# Grease Among the Charges: A Nanobody Meets a YlxQ Family Protein

Some protein surfaces ask for two kinds of chemistry at once. This one, on a YlxQ family RNA-binding protein from Bacillales, has oily side chains lying between positively charged ones, with an acidic residue near the edge. A binder has to cover the grease without stranding the charges. The binder here is a nanobody, which reaches the target mainly through its three loops, CDR1, CDR2 and CDR3.

The structures are models and every verdict on binding is a computed prediction; nothing here has been measured in a laboratory.

Target: MKVGREKWISLLGLAARARELVSGEELVINDIRRKNVYLVLISADASAATAKKIQDKCQHYDIPYKVGADRFVLGSAIGKAERVVIGVKSKGFAGKISDLMDQ

Starting nanobody: QVQLVESGGGLVRPGGSLRLSCAASGSTSGLFLMGWYRQAPGKQRELVARIYDGGTTEYADSVKGRFTISRDNAKNAVYLQMNSLKPEDTAVYYCNALLLTEEGEEYWGQGTQVTVSS

Structure prediction before any mutation:
């Protein structure tokens, strides 16, 4: 029996194939500072310290963020073992991912 | 399960125009994004333009103002109008399609040559 994958997670994988993602705390923070990302995703199981750090950066630079999935779901979607923080570098992908997450 | 067929490439003088076409056929349910990439000799494949199912477009900086992407949803086709062509636009142009299915699917065409030369 196979459980269906949420559409925003599938879209995240497509964004990875389109080379429109950056991942990892340090790299994402750098792209937040440069305003090279349009959406930041934070895994729901991120430590409080990591979540706050990323959220504060997003708020400072006026970059939207969303919390969802866990680090293993996020990592697997983009071809990594695990990822806590992902930045979306494309406005088109970012808007659609955000819309699907709000459903 | 999706086939992409490009057409419209050719040889053109600098300053000229070409229009590329790409038609998607087969199992096209969930067709989310279509676009064009190009690869010049000795270079990596790069994004040229893409268009989302809602009509939003994105362009590489090097082609903004000269290239226009459009989409015919009824035909599952995408078009690239290339104006003011330059020698550096010489490349093989590949159609690309992304389908927002449960697992996500990516398809590529076989490419069409564009040569801009005196």
């Amino acid at each position: 029996m196979k459980v269906g994958r949420e559409k925003w997670i599938s879209l995240l994988g497509l964004a990875a194939r389109a080379r429109e993602l950056v991942s990892g705390e340090e790299l994402v923070i750098n792209d937040i500072r440069r305003k090279n990302v349009y959406l930041v995703l934070i895994s729901a199981d991120a430590s409080a310290a990591t979540a706050k750090k990323i959220q504060d950066k997003c708020q400072h630079y006026d970059i939207p963020y969303k919390v969802g999935a866990d680090r293993f779901v996020l990592g697997s979607a983009i071809g990594k073992a695990e990822r806590v923080v992902i930045g979306v570098k494309s406005k088109g992908f970012a808007g659609k991912i955000s819309d699907l997450m709000d459903q | 399960q999706v086939q992409l067929v490009e057409s419209g490439g050719g040889l053109v003088r600098p300053g000229g125009s070409l229009r590329l076409s790409c038609a998607a056929s087969g199992s096209t349910s969930g067709l989310f994004l279509m676009g064009w990439y190009r690869q010049a000799p000795g270079k990596q494949r790069e994004l040229v333009a893409r268009i989302y199912d809602g009509g939003t477009t994105e362009y590489a900086d090097s082609v903004k103002g000269r290239f226009t992407i459009s989409r015919d949803n009824a035909k599952n086709a995408v078009y690239l109008q290339m104006n003011s062509l330059k020698p550096e636009d010489t490349a093989v142009y590949y159609c690309n399609a992304l389908l927002l299915t449960e697992e996500g699917e990516e398809y590529w065409g076989q490419g069409t040559q564009v040569t801009v030369s005196s």

Residues are counted straight along each chain, not by an antibody numbering scheme. On the target, L11, L14, F93 and L100 supply the grease, K7, R17 and K96 the positive charge, and E20 the acid. S90, K91 and G92 offer hydrogen-bonding groups. Each design below changes the current lead, which is replaced only when a design is predicted to be better.

## L to I at position 100

Q: L100 of the binder, in CDR3, packs against the target's K7 and L11. Does a swap from L to I at position 100 favour binding or disfavour it?

A: Favours it, by prediction, and this design becomes the current lead. I100 still covers K7 and L11 and now also reaches K96 and the target's own L100. A few contacts elsewhere are lost, including backbone hydrogen bonds from E102 and G104. The broader greasy contact probably outweighs them.

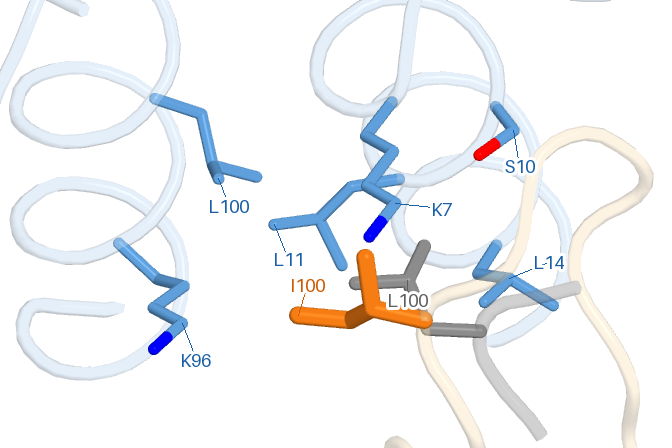
The L to I swap at position 100, old side chain in gray and new one in orange, beside the target's K7, L11, K96 and L100 in blue. Each close-up shows one of several predicted models, with close polar atoms joined by dashes; some don't hold up in repeat predictions, and the text doesn't count them.

## D to E at position 53, G to L at position 104, E to W at position 106

Q: In the binder, D53 forms a salt bridge with the target's K96, G104 only grazes S10 and L14, and E106 packs against R17 and pairs with its charge. Is this binder improved by changing all three, to E, L and W?

A: It appears not; predicted binding worsens by a wide margin, and the lead stays. The model doesn't settle on a trustworthy pose, so there are no new contacts to interpret. Two much bulkier side chains arriving together may be too much for the site, but the design can't say which swap does the harm.

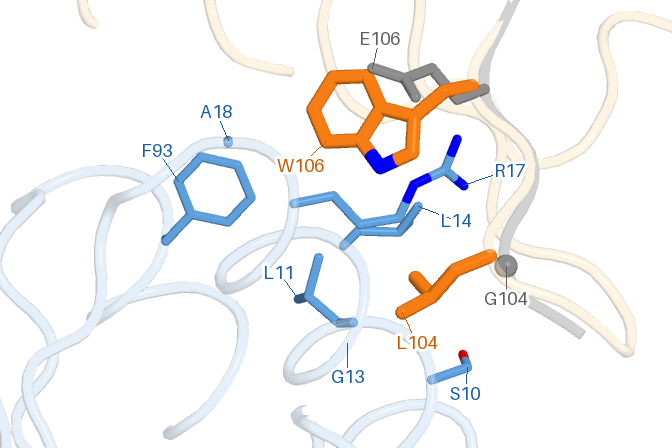
The swaps G to L at 104 and E to W at 106, laid onto the earlier design's pose, near the target's S10, L14, R17 and F93.

## E to Q at position 102

Q: E102, in CDR3, makes only light contact with the target's R5 and S10. Would a swap from E to Q make the binder better?

A: Probably not; it looks unchanged, and the lead stays. Q102 makes similarly light contact with G4, R5 and S10. The swap removes a negative charge but keeps the size, and a side chain with so loose a hold probably has little to lose.

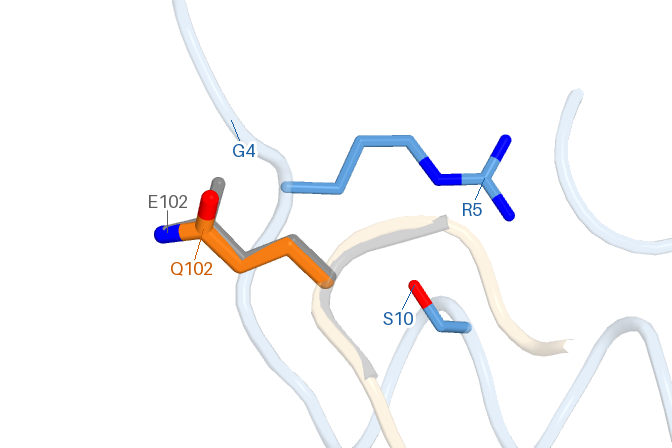
The E to Q swap at position 102, with the target's G4, R5 and S10.

## E to A at position 106

Q: E106 packs against the target's R17 and forms a salt bridge with it. Had the designers chosen A here, would the binder have held onto the target more firmly?

A: No, about as firmly as before, the model predicts, so the lead stays. A106 has lost R17 altogether and just brushes L14. That a salt bridge can vanish at so little cost suggests it was adding little overall.

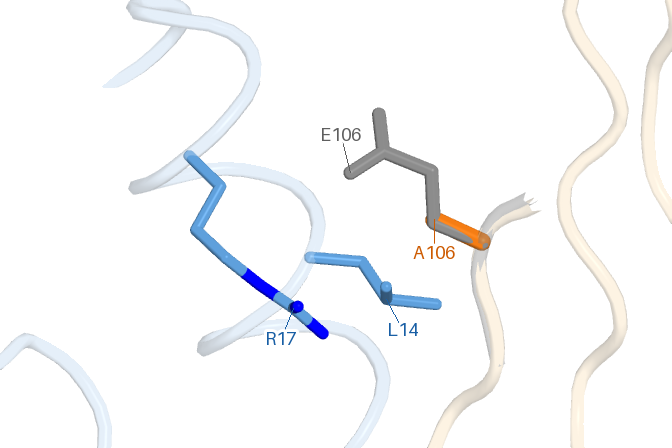
The E to A swap at position 106, with the target's L14 and R17.

## Y to F at position 52

Q: Y52, in CDR2, hydrogen-bonds to the target's S90 and packs against G92. Tell me whether the variant with F at position 52 gains or loses affinity for the target.

A: It gains predicted affinity and becomes the current lead. F52 gives up the bond to S90 and packs on G92 and F93. Nearby, R50 now packs on E20, and E58 hydrogen-bonds to the backbone of K91 and G92. The likely reason is that a purely greasy ring suits F93 better than one carrying a hydroxyl.

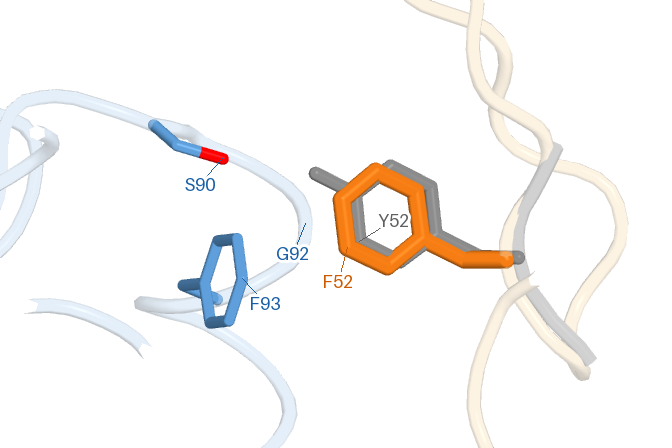
The Y to F swap at position 52, with the target's S90, G92 and F93.

## F to Y at position 52, I to Y at position 100, E to F at position 102

Q: F52 packs on the target's G92 and F93, I100 on K7, L11, K96 and L100, while E102 lightly touches K2, G4, R5 and S10. The first two become Y and the third F. Pick the right word for this variant's predicted binding: stronger or weaker?

A: Weaker, and by a lot; the lead stays. Again no reliable pose emerges. Y at 52 was tolerated in the starting nanobody, so suspicion leans toward the two new rings in CDR3, though nothing here separates them.

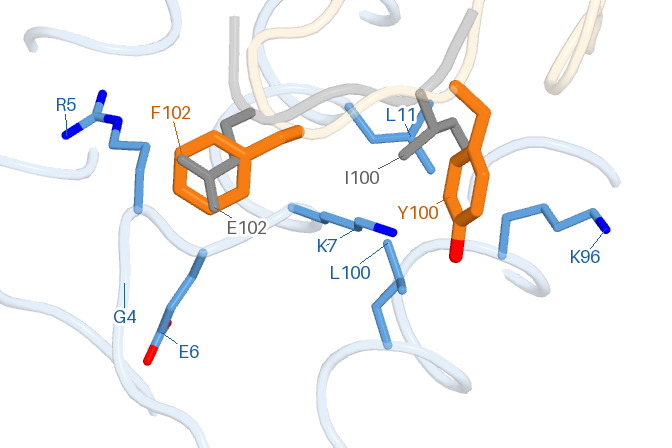
The swaps I to Y at 100 and E to F at 102, with the target's G4, R5, K7, L11, K96 and L100.

## E to M at position 106

Q: E106 is still paired with the target's R17, through both packing and charge. Does a swap from E to M favour binding or disfavour it?

A: Favours it, the prediction says, and the design becomes the current lead. M106 packs on both L14 and R17. Where A was too short to do much, the long, greasy M probably gains from covering L14 while still lying against R17.

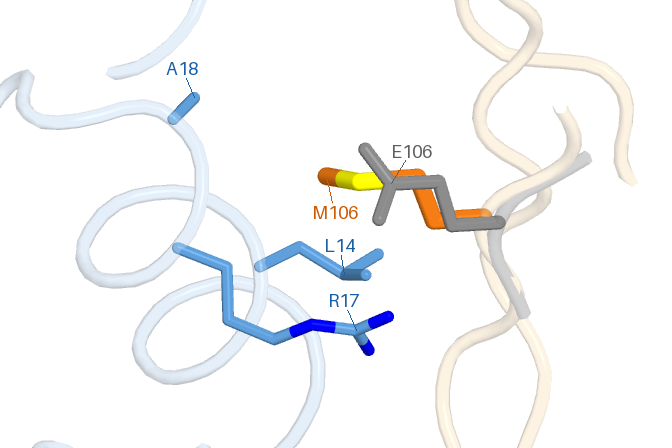
The E to M swap at position 106, with the target's L14 and R17.

## T to I at position 28, L to M at position 98, E to Q at position 102

Q: T28, in CDR1, has no lasting contact with the target. L98, in CDR3, packs on L14 and F93, and E102 packs on G4. Is this binder improved by changing them to I, M and Q?

A: It appears so; predicted binding is better, and all three swaps carry forward in the new lead. Yet the listed contacts are the same: I28 still has none, M98 keeps L14 and F93, and Q102 keeps G4. The contacts don't explain the gain. E to Q alone made no difference in an earlier lead, but credit can't be assigned within the trio.

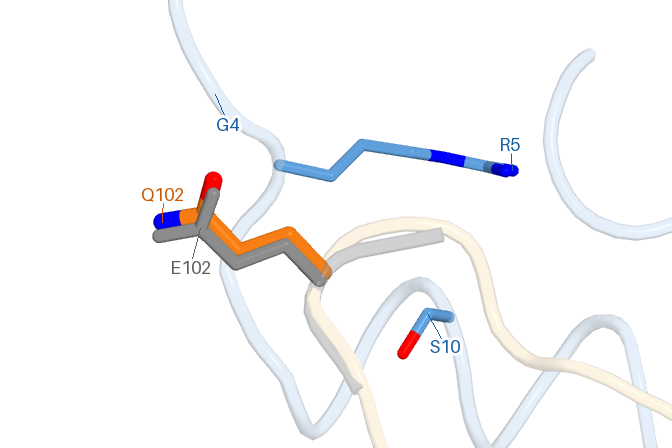
The E to Q swap at position 102, with the target's G4, R5 and S10.

## T to W at position 101

Q: T101, in CDR3, makes a hydrogen bond from its backbone to the target's S10. Would a swap from T to W make the binder better?

A: Probably not; it looks worse, and the lead stays. W101 loses the bond to S10 and merely skims K7, while neighbouring I100 no longer packs on the target's L100. A large ring may simply be hard to fit here.

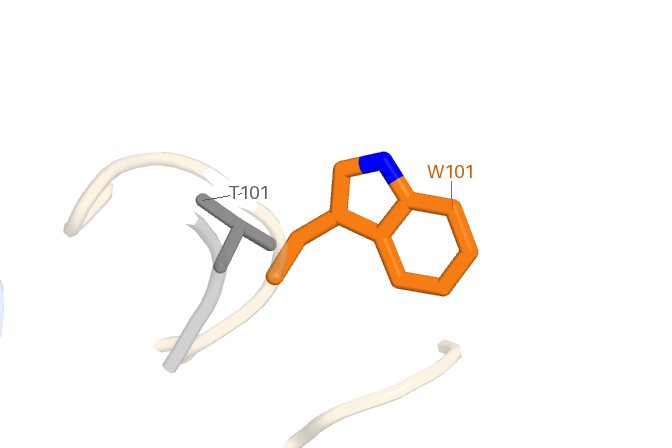
The T to W swap at position 101, where no target residue is close enough to be drawn.

## T to I at position 101

Q: The same T101, with the same backbone bond to the target's S10, now becomes I. Had the designers chosen this smaller greasy residue, would the binder have held onto the target more firmly?

A: No, less firmly, by prediction, and the lead stays. The pattern repeats: the bond to S10 goes, I101 only skims K7, and I100 loses the target's L100. With W and I both falling short, a greasy side chain seems to find little to hold here.

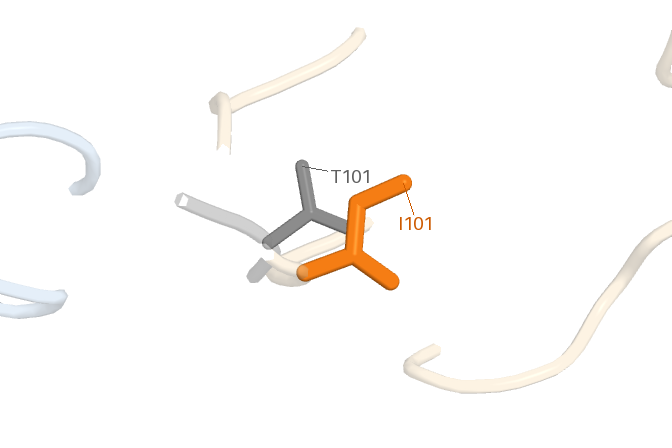
The T to I swap at position 101, again with no target residue close enough to be drawn.

## F to I at position 52

Q: F52 packs on the target's G92 and F93. Tell me whether the variant with I at position 52 gains or loses affinity for the target.

A: It loses predicted affinity, and the lead stays. I52 keeps G92 but no longer packs on F93, and the salt bridge between the binder's D53 and the target's K96 disappears too. Greasiness alone seems insufficient; the aromatic ring probably matters against F93.

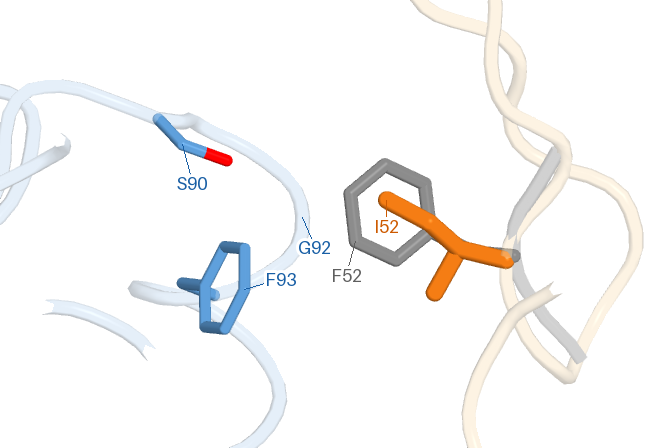
The F to I swap at position 52, with the target's S90, G92 and F93.

## R to S at position 50

Q: R50, in CDR2, packs on the target's E20 and forms a salt bridge with it. Pick the right word for the predicted binding of the variant with S at position 50: stronger or weaker?

A: Weaker, by a large margin; the lead stays. S50 has no lasting contact with the target, and some new packing by E58 on S90 doesn't make up for it. The likely loss is the positive charge that answered E20.

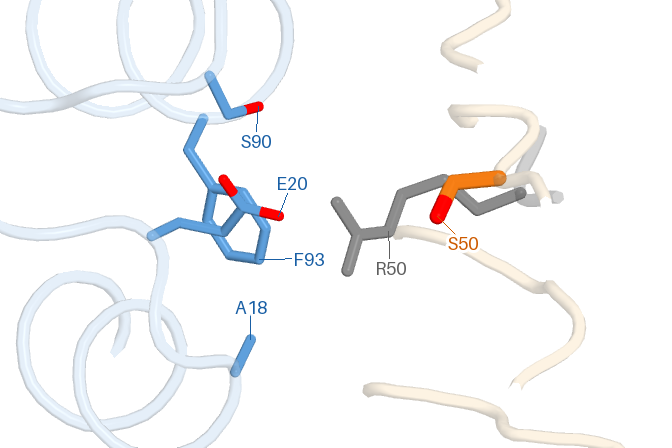
The R to S swap at position 50, with the target's E20, S90 and F93.

## E to Y at position 58

Q: E58, in CDR2, hydrogen-bonds to the target's S90 and to the backbone of K91 and G92, though it also sits near E20, which has the same charge. Does a swap from E to Y favour binding or disfavour it?

A: Disfavours it, according to the model, and the lead stays. Y58 makes no lasting contact with the target. Removing the clash of charges doesn't seem to repay the lost hydrogen bonds.

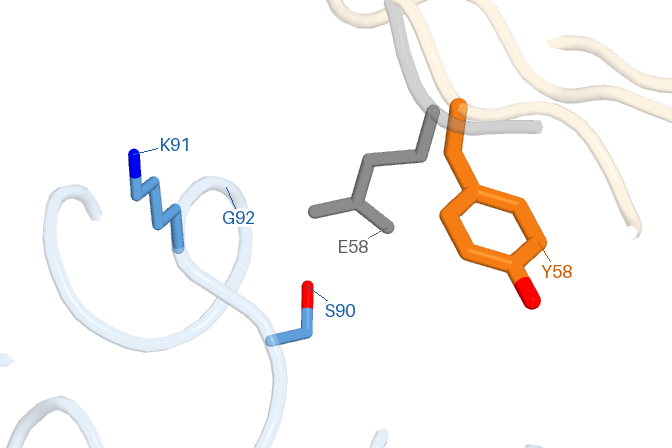
The E to Y swap at position 58, with the target's S90, K91 and G92.

## R to V at position 50

Q: R50 is still packed against the target's E20 and bound to it by charge. Is this binder improved by a swap from R to V?

A: It appears not; predicted binding worsens greatly, and the lead stays. No dependable pose comes out, so the new contacts can't be read. But V, like S, has no charge to offer E20, which fits the same explanation.

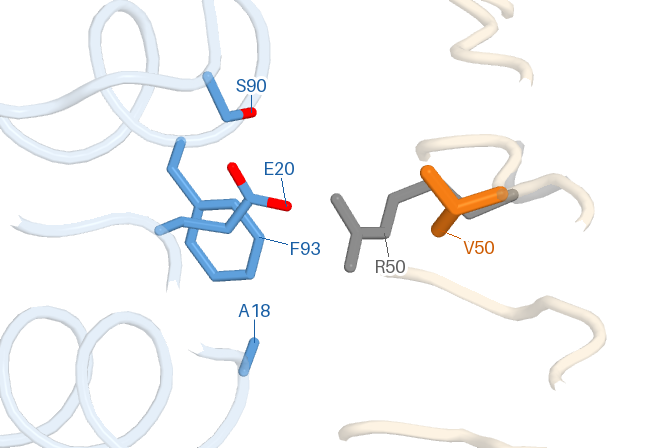
The R to V swap at position 50, laid onto the earlier design's pose, with the target's E20, S90 and F93.

## E to Q at position 58

Q: E58 holds the target's S90 and the backbone of K91 and G92, close to the like charge of E20. Would a swap to Q, similar in size but neutral, make the binder better?

A: Probably not; it looks worse, and the lead stays. Q58 hydrogen-bonds to E20 and S90 but gives up the backbone of K91 and G92. Those backbone bonds are probably worth more than relief from E20's charge.

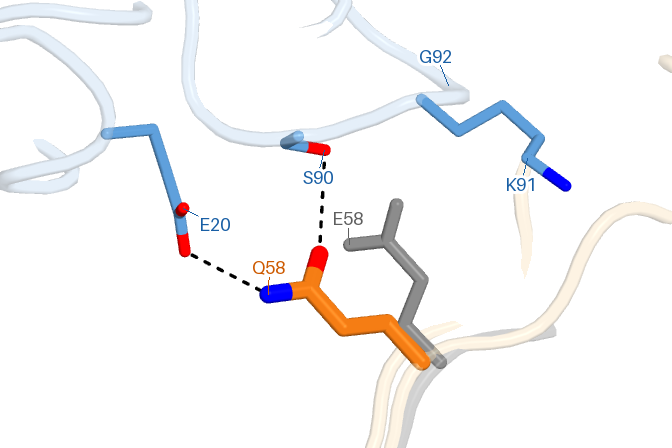
The E to Q swap at position 58, with the target's E20, S90, K91 and G92.

## L to F at position 33

Q: L33, in CDR1, packs on the target's F93. Had the designers chosen F here, would the binder have held onto the target more firmly?

A: No, far less firmly, the model predicts, and the lead stays. F33 still packs on F93, but CDR3 suffers: I100 loses K7 and the target's L100, and T101 loses its bond to S10. The bulkier ring may be pushing its neighbours out of place.

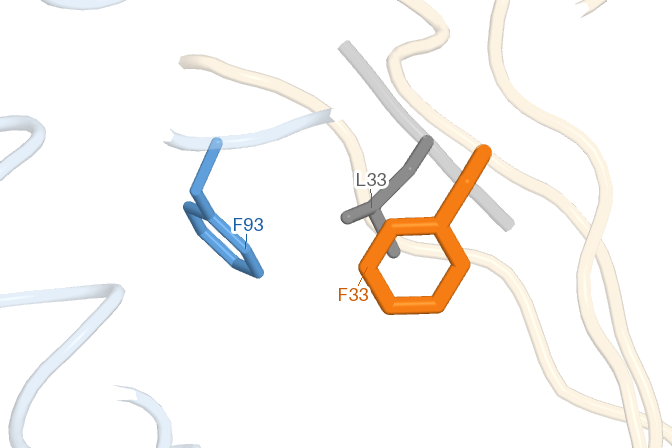
The L to F swap at position 33, with the target's F93.

## E to R at position 58

Q: E58 again starts with its bonds to the target's S90, K91 and G92, and with E20 nearby. Tell me whether the variant with R at position 58 gains or loses affinity for the target.

A: It loses a great deal of predicted affinity, and the lead stays. R58 does form a salt bridge with E20, but the bonds to S90, K91 and G92 are gone, and M106 no longer packs on L14. R50 already answers E20, so a second positive charge probably adds little.

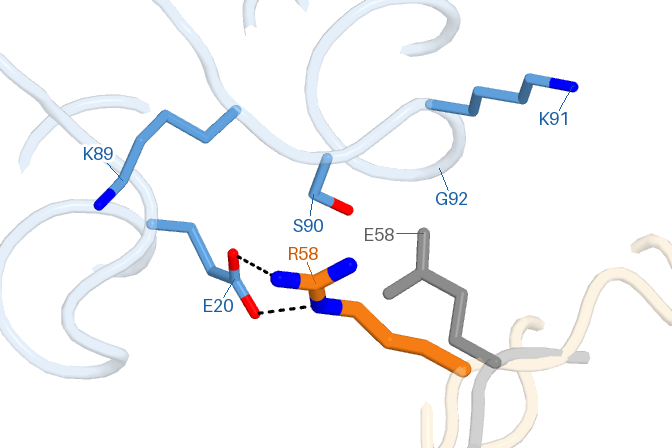
The E to R swap at position 58, with the target's E20, S90, K91 and G92.

## I to V at position 100

Q: I100 packs on the target's K7, L11, K96 and L100. Pick the right word for the predicted binding of the variant with V at position 100: stronger or weaker?

A: Neither; about equal, so the lead stays. V100 keeps K7, L11 and K96 but, being smaller, misses the target's L100, and T101's bond to S10 goes as well. Those same two contacts vanished in both designs at position 101, so their loss alone probably doesn't explain why those fared worse.

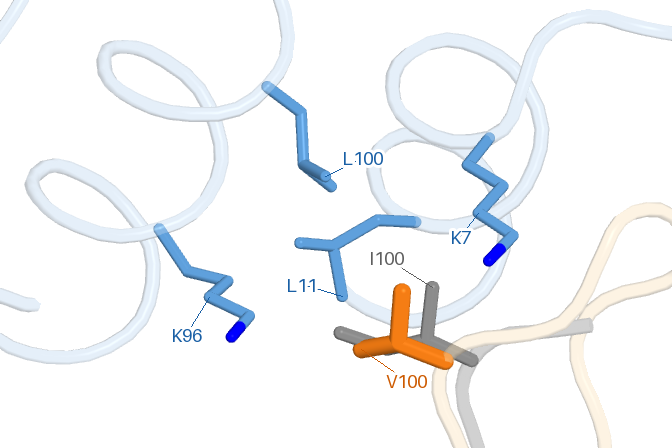
The I to V swap at position 100, with the target's K7, L11, K96 and L100.

## The design that stands at the end

The overall best is the lead set by the three swaps at 28, 98 and 102. It also carries I100, F52 and M106, and is predicted to bind far better than the starting nanobody.

Final nanobody: QVQLVESGGGLVRPGGSLRLSCAASGSISGLFLMGWYRQAPGKQRELVARIFDGGTTEYADSVKGRFTISRDNAKNAVYLQMNSLKPEDTAVYYCNAMLITQEGEMYWGQGTQVTVSS

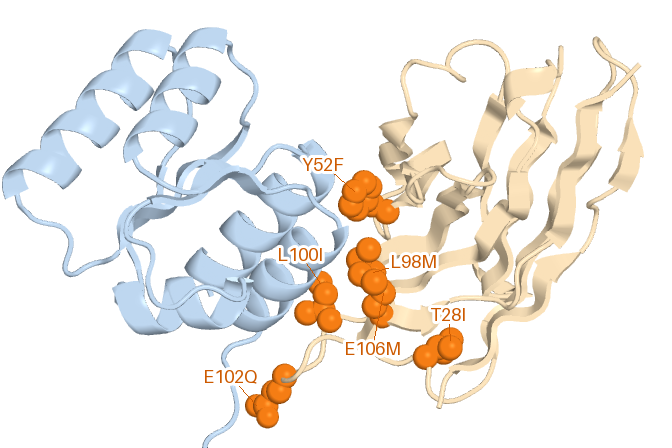
The whole final complex, target in pale blue and binder in pale orange, with the side chains that differ from the start as orange spheres.

## What this target wants from a binder

The predictions favor keeping two charged residues in CDR2. Position 50 wants a positive side chain to meet the target's E20; both uncharged replacements fare far worse. Position 58 wants E, which reaches S90 and the backbone of K91 and G92. Y, Q and R all lose those backbone bonds and all look worse, even when R gains a salt bridge.

Between them, position 52 wants an aromatic ring over G92 and F93, with F preferred to Y and I a poor substitute. Position 33 wants L, since F is predicted to cost a lot.

In CDR3, position 100 wants a branched, greasy side chain against K7, L11 and K96: I improves on L, and V does about as well as I. Position 106 favors M, which covers L14 and R17, over a charged E. Position 101 is best left as T, as W and I both look worse. Position 102 accepts E or Q alike when tested alone, while the benefit of I28 and M98 remains tied up with the trio that introduced them.

What to avoid is extra bulk near the packed centre, and trading E58's hydrogen bonds for a better charge match. Large side chains in CDR3 also featured in both failed three-swap designs, though neither shows which change was to blame.